User: Which surface does this 85-residue minibinder cover on its target, a GLPGLI family protein from Elizabethkingia?

Target: MWKIIGFFLIFLLSNNVYGQNKERLQYVKIGNMEGKLDVVDFNLIGGKAKYMQLLEEFEKKFSQIKDGYPGYYRYYDLYDSFSLKLIVTLIPKSAVSAENKKKYYWFIPINTKTFKVYYNVKTKKVDGIMKTSPGIIE

Starting binder: MERRILKKMAFMLSSNMELLIYLYENERGERSVDVIVRAVNEKDEAIIYKAPITEEEYNKMSLEEVAEAVERLAEELIEEVRRLQ

Structure prediction before any mutation:
Amino acid sequence: MWKIIGFFLIFLLSNNVYGQNKERLQYVKIGNMEGKLDVVDFNLIGGKAKYMQLLEEFEKKFSQIKDGYPGYYRYYDLYDSFSLKLIVTLIPKSAVSAENKKKYYWFIPINTKTFKVYYNVKTKKVDGIMKTSPGIIE
Amino acid sequence: MERRILKKMAFMLSSNMELLIYLYENERGERSVDVIVRAVNEKDEAIIYKAPITEEEYNKMSLEEVAEAVERLAEELIEEVRRLQ
Repeated sequence: MWKIIGFFLIFLLSNNVYGQNKERLQYVKIGNMEGKLDVVDFNLIGGKAKYMQLLEEFEKKFSQIKDGYPGYYRYYDLYDSFSLKLIVTLIPKSAVSAENKKKYYWFIPINTKTFKVYYNVKTKKVDGIMKTSPGIIE
Repeated sequence: MERRILKKMAFMLSSNMELLIYLYENERGERSVDVIVRAVNEKDEAIIYKAPITEEEYNKMSLEEVAEAVERLAEELIEEVRRLQ
């Protein structure tokens, strides 16, 4: 059971103006891993340099779990849910075409089996890996 | 009318279910909320339920009322998705 009223009030009072949806998704390569990030997430952690450092730290830690899922493309998404969480969607590389890599959003088939990794930014631990599908990334 | 995400929250509820809460603002500065529960069933098929607080509803609410509505919607959606798993 979860209760969010108090934290949601703080969340509503703290305003971050995100940029337009177009051109928000940016290609990124962290070591051997490729993916996209949302540039508006830079505001949640204090800028691009700090965000890139977070992604590098994540990939280093995550490499210890099934070799960091090397057959998967990443979508990095930073959330503030009472604490900062990096949520990384893992999409099979076979589902991502060269053309799809150029787009500002992703077209991933609805039946593509994917995972989400919940990484706690403060504790520097993977809290869980969730099985999912890309129902909203089409 | 196009909406921009101002804030987003995510909670992993289980190994196959998550709760997402998005706060939006449209071009007129009007706010809205989507409460979303996503899960997969035994066949790894997506179950996605969304309940909005529209701009019109949000405008008539205090922030505390919005928070209470979000909590109620989340509880309702979680229960509904669990019935379908």

Advisor: It covers a hydrophobic helix near the target's N terminus and a neighboring sheet, where target Y79, Y118 and M130 lie among charged side chains. All structures and outcomes here are computed, and none is confirmed by experiment. Each variant is compared with the template, the best design so far.

User: What's the binding verdict on D44P with E71I?

Advisor: Unfavorable: much weaker predicted binding. In the template, binder D44 on strand 4 forms salt bridges with target K113 and K131, and binder E71 on helix 2 pairs with target K3. Removing both charges may be costly, but the variant has no reliable pose to examine.

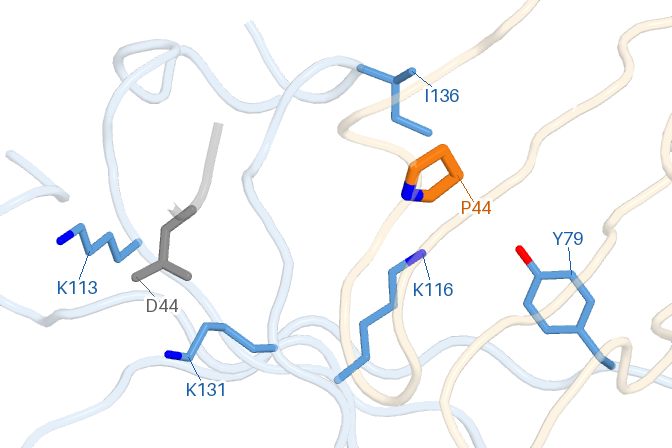
D44P laid onto the template's pose near target K113 and K131, with the old side chain gray, the new one orange and target residues blue. The close-ups each come from a single predicted structure, whose polar contacts are dashed; a bond that most other predictions lack is treated as absent in the text.

User: Does binding get worse or better with S15N, Y49K and K60R?

Advisor: Better, the prediction says, so this becomes the template. Binder loop position 15 keeps its backbone hydrogen bond to target K131, while positions 49 and 60 have no stable contact before or after. The contacts leave the gain unexplained.

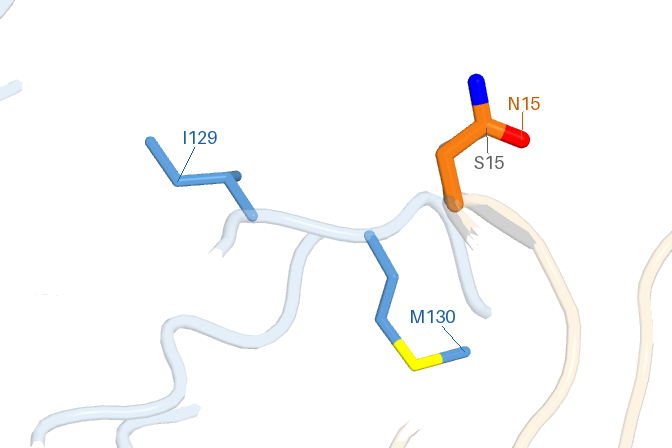
S15N beside target I129 and M130.

User: What happens when the binder carries L6M, M17R and E64V?

Advisor: Predicted binding deteriorates sharply. Binder positions 6 and 17 still only graze the target, and V64 gives up a light touch on target L9. Elsewhere, binder A10 loses its packing against target Y118, and binder N15 its bond to target K131, suggesting a shifted fit.

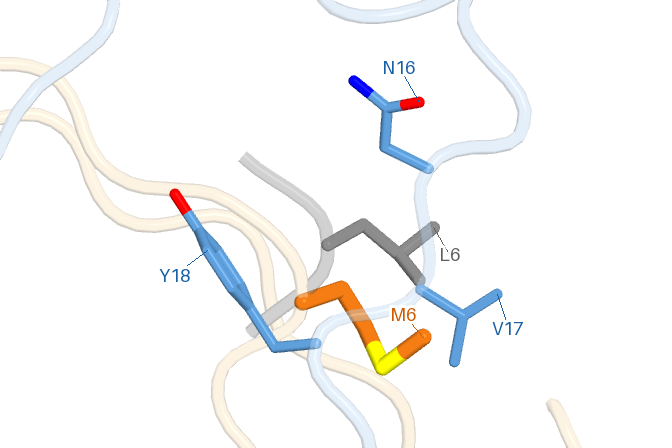
L6M near target N16, V17 and Y18.

User: What's the verdict on Y22R with E71K?

Advisor: Unfavorable: weaker modelled binding. Binder Y22 on strand 2 packs against and hydrogen-bonds to target Y79, whereas arginine pairs with target E138 instead. Binder K71 still touches target W2 but leaves K3, possibly through charge repulsion. Either change could be responsible.

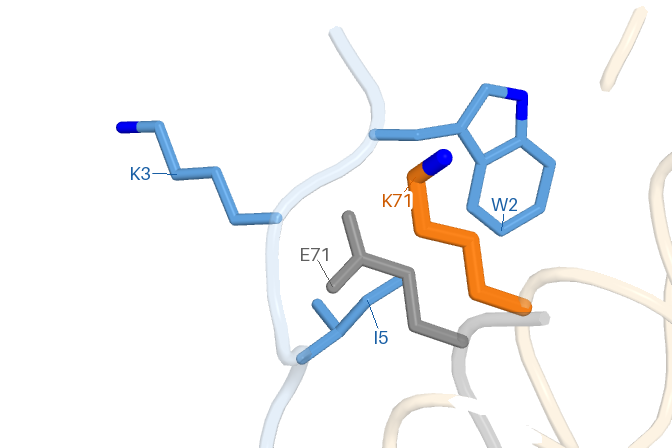
E71K beside target W2, K3 and I5.

User: Is binding worse or better with E18G, E68L and A74I?

Advisor: Far worse, by prediction. Binder E18 on strand 2 makes a salt bridge to target K116 and a hydrogen bond to target Y118, which glycine cannot supply. Binder E68 and A74 only brush the target, so E18G is the likeliest cause, though no dependable complex emerges.

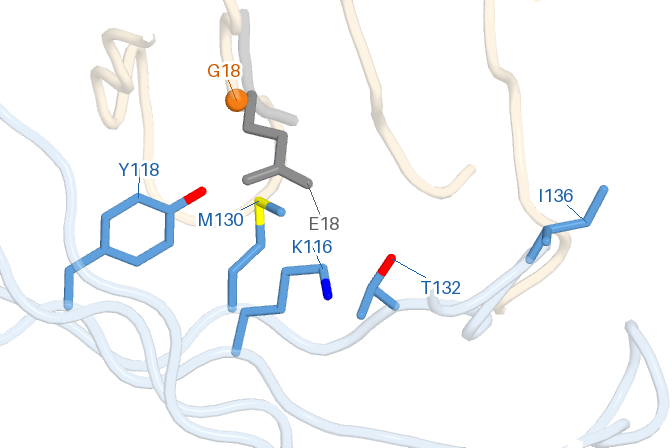
E18G among target K116, Y118 and M130.

User: What happens with R38N and A39G?

Advisor: Predicted binding improves, and both changes enter the template. Binder R38 on strand 3 hydrogen-bonds to the backbone of target S133 but holds a positive charge near target K116. Neutral asparagine only skims that area, so relief from repulsion may outweigh the lost bond. Binder position 39 has no lasting contact either way, and its share is unknown.

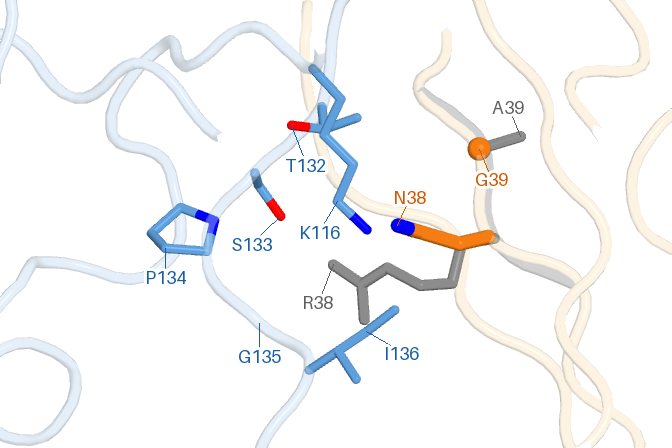
R38N and A39G near target K116, T132 and S133.

User: What's the verdict on R3S with A10Y?

Advisor: Unfavorable: much weaker binding is expected. Binder R3 has no regular partner, but A10 on strand 1 nestles against target Y79 and Y118, its backbone bonded to target S81 and K85. Tyrosine probably overfills that space, although the variant's placement is too uncertain to tell.

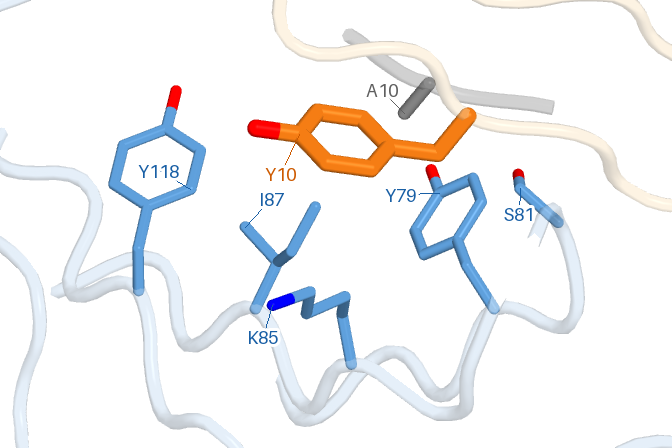
A10Y among target Y79, S81, K85 and Y118.

User: Do M9P, L20M and Y22W make binding worse or better?

Advisor: Far worse in the prediction, with no settled pose. Binder M9 lies against target F8, F11, S81 and F82, and proline could both sacrifice that packing and distort strand 1. Tryptophan also lacks the hydroxyl of binder Y22, a hydrogen-bond partner of target Y79. Binder L20 has only marginal contacts to lose.

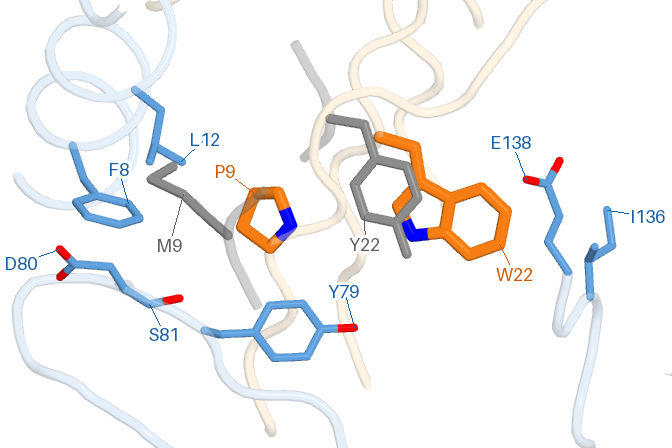
M9P and Y22W near target F8, Y79 and S81.

User: What happens with R4L and E45P?

Advisor: Computed binding falls steeply. Binder R4 rests on target G19 and Q20, while binder E45 grazes target N111. The variant cannot be placed reliably, and these modest contacts explain little, though proline may disturb strand 4.

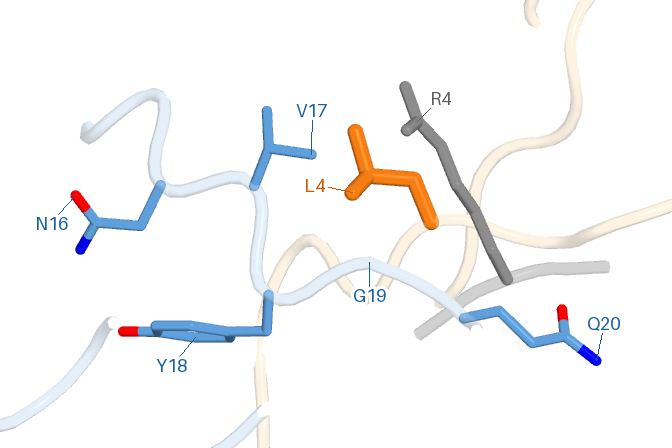
R4L laid onto the template's pose near target G19 and Q20.

User: What's the verdict on E2Y with M9W?

Advisor: Unfavorable: weaker predicted binding. Binder W9 keeps target S81 but loses F8, F11 and F82, suggesting that its rigid rings fit less well than flexible methionine. Binder position 2 also trades a salt bridge with target K22 for a hydrogen bond to the backbone of target Q20.

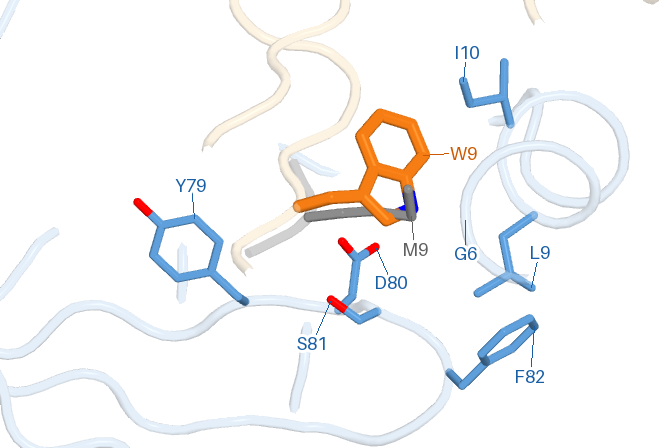
W9, from the M9W change, beside target S81 and F82.

User: Is binding worse or better with E2S, E18S and E71K?

Advisor: Much worse, as modelled, and no trustworthy pose results. Serine cannot reproduce the salt bridges from binder E2 and E18 to target K22 and K116, and the charge at binder position 71, beside target I5, is reversed. Any of these could contribute.

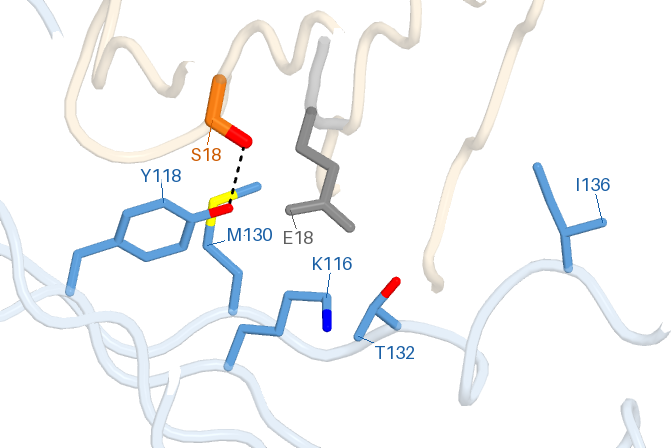
E18S near target K116, Y118 and M130.

User: What happens with M9F and N38R?

Advisor: Binding is predicted to deteriorate. Binder F9 retains methionine's partners, although binder F11 slips off target S81. Restoring binder R38 recovers hydrogen bonding to target S133 but again puts like charge beside target K116. That fits the repulsion idea without isolating it.

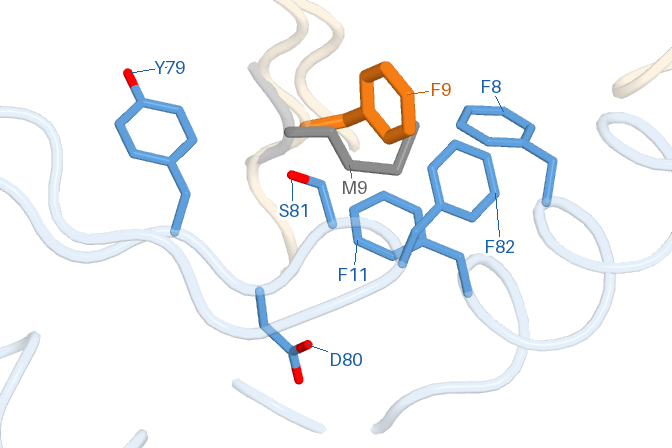
M9F among target F8, F11, S81 and F82.

User: What's the verdict on E18I with L20V?

Advisor: Unfavorable: far weaker computed binding. Binder I18 still meets target M130 but loses the polar links to target K116 and Y118, and the shorter V20 falls out of contact. Binder A10 also loses its hold on target K85 and Y118. Hydrophobic packing alone seems a poor substitute for glutamate here.

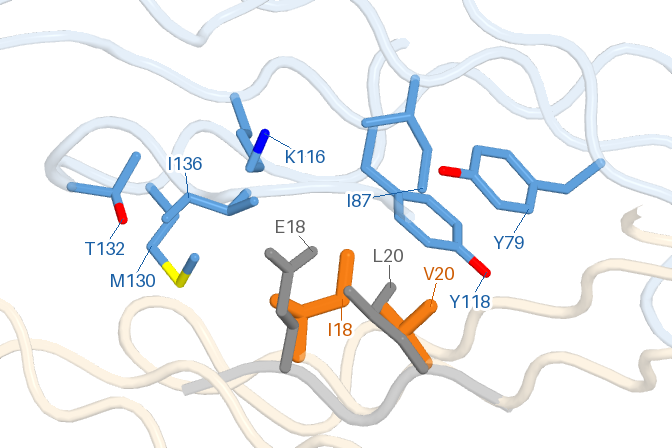
E18I and L20V near target Y79, K116, Y118 and M130.

User: Do P52V and L73K make binding worse or better?

Advisor: Better, according to the prediction, and both join the template. Neither binder position, on strand 4 and helix 2 respectively, has stable target contact before or after. Binder A46 gains a backbone hydrogen bond to target N111, while binder R4 leaves target Q20. Removing proline might let strand 4 settle, but that is conjecture.

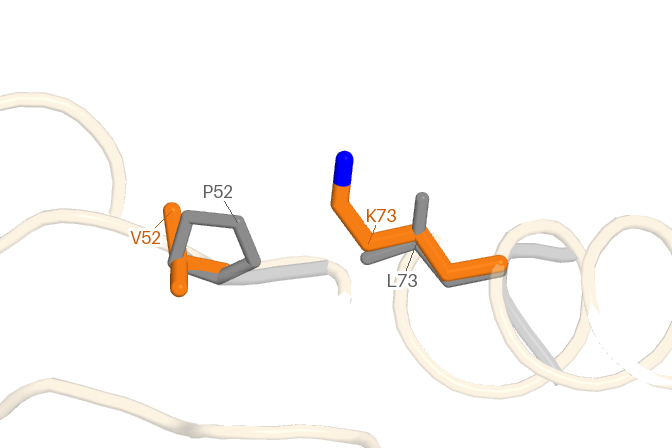
P52V and L73K, with no target residue near enough to draw.

User: What happens with L19H and I48V?

Advisor: Modelled binding deteriorates greatly. Binder L19 packs against target W2, a contact the more polar histidine loses. Binder I48 lies on target G135 and I137 and pairs its backbone with target E138. Valine instead meets target I110, G135 and I136, without that backbone bond. Both losses plausibly matter.

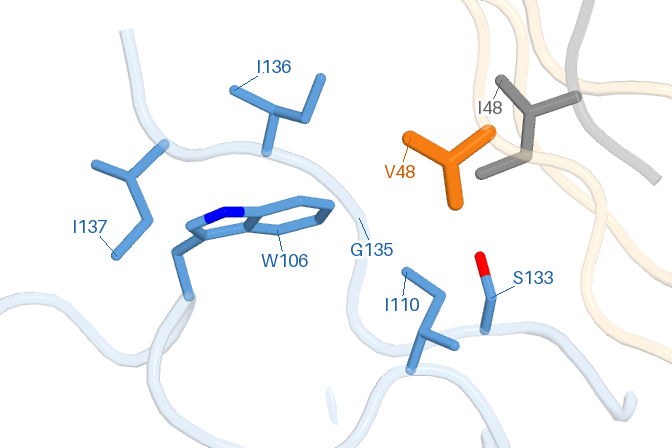
I48V near target I110, G135, I136 and I137.

User: What's the verdict on E2R, E18K and V40G?

Advisor: Unfavorable: much weaker expected binding, with no credible pose. Binder K18 would face the like charge of target K116, and glycine removes the binder V40 side chain that covers target K131, T132 and S133. Binder E2 has no stable partner in this template, so it probably matters less.

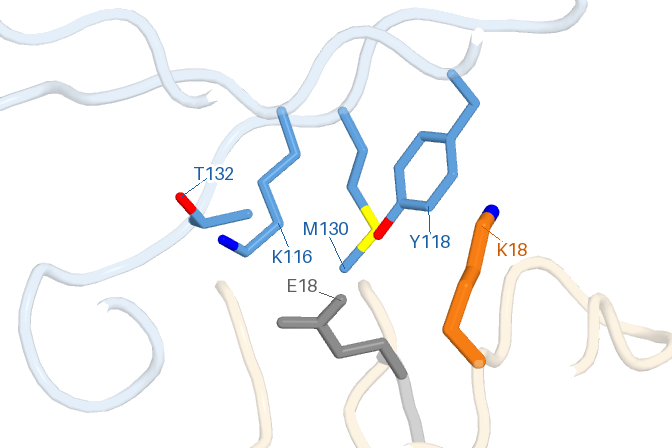
E18K beside target K116, Y118 and M130.

User: Is binding worse or better with E45T and A74T?

Advisor: Most likely neither: predicted binding stays level, and the template stands. Binder T45 loosens contact with target N111, and binder T74 leaves target W2. Backbone bonds from binder A10 and A46 also disappear, so the contacts do not explain why the changes are tolerated.

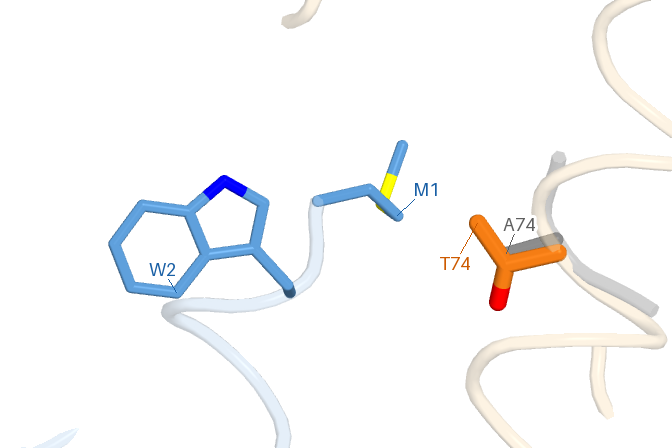
A74T near target M1 and W2.

User: Which design is best overall?

Advisor: The template carrying S15N, R38N, A39G, Y49K, P52V, K60R and L73K is predicted to bind far better than the start, with a confidently modelled interface. In this complex, binder K49 also forms a salt bridge with target E138.

Final binder: MERRILKKMAFMLSNNMELLIYLYENERGERSVDVIVNGVNEKDEAIIKKAVITEEEYNRMSLEEVAEAVERKAEELIEEVRRLQ

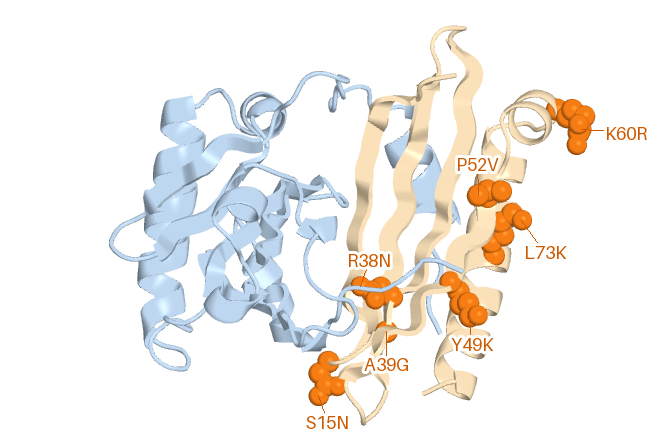
The final complex, with the target pale blue, the binder pale orange and side chains that differ from the start as orange spheres.

User: What does this target want from a binder?

Advisor: The predictions favor glutamate at binder position 18, facing target K116 and Y118, as every variant replacing it fares far worse. They also favor flexible methionine at 9 against the target's phenylalanines, small alanine at 10, tyrosine at 22 beside target Y79, and hydrophobic side chains at 19, 40 and 48. Acidic residues at binder 44 and 71 and a neutral one at 38 appear to suit the target's lysines.

Because the changes come in groups, these preferences remain inferences. They argue against positive charge near target K116 or K3, bulky rings at binder 9 or 10, and proline in the strands that meet the target.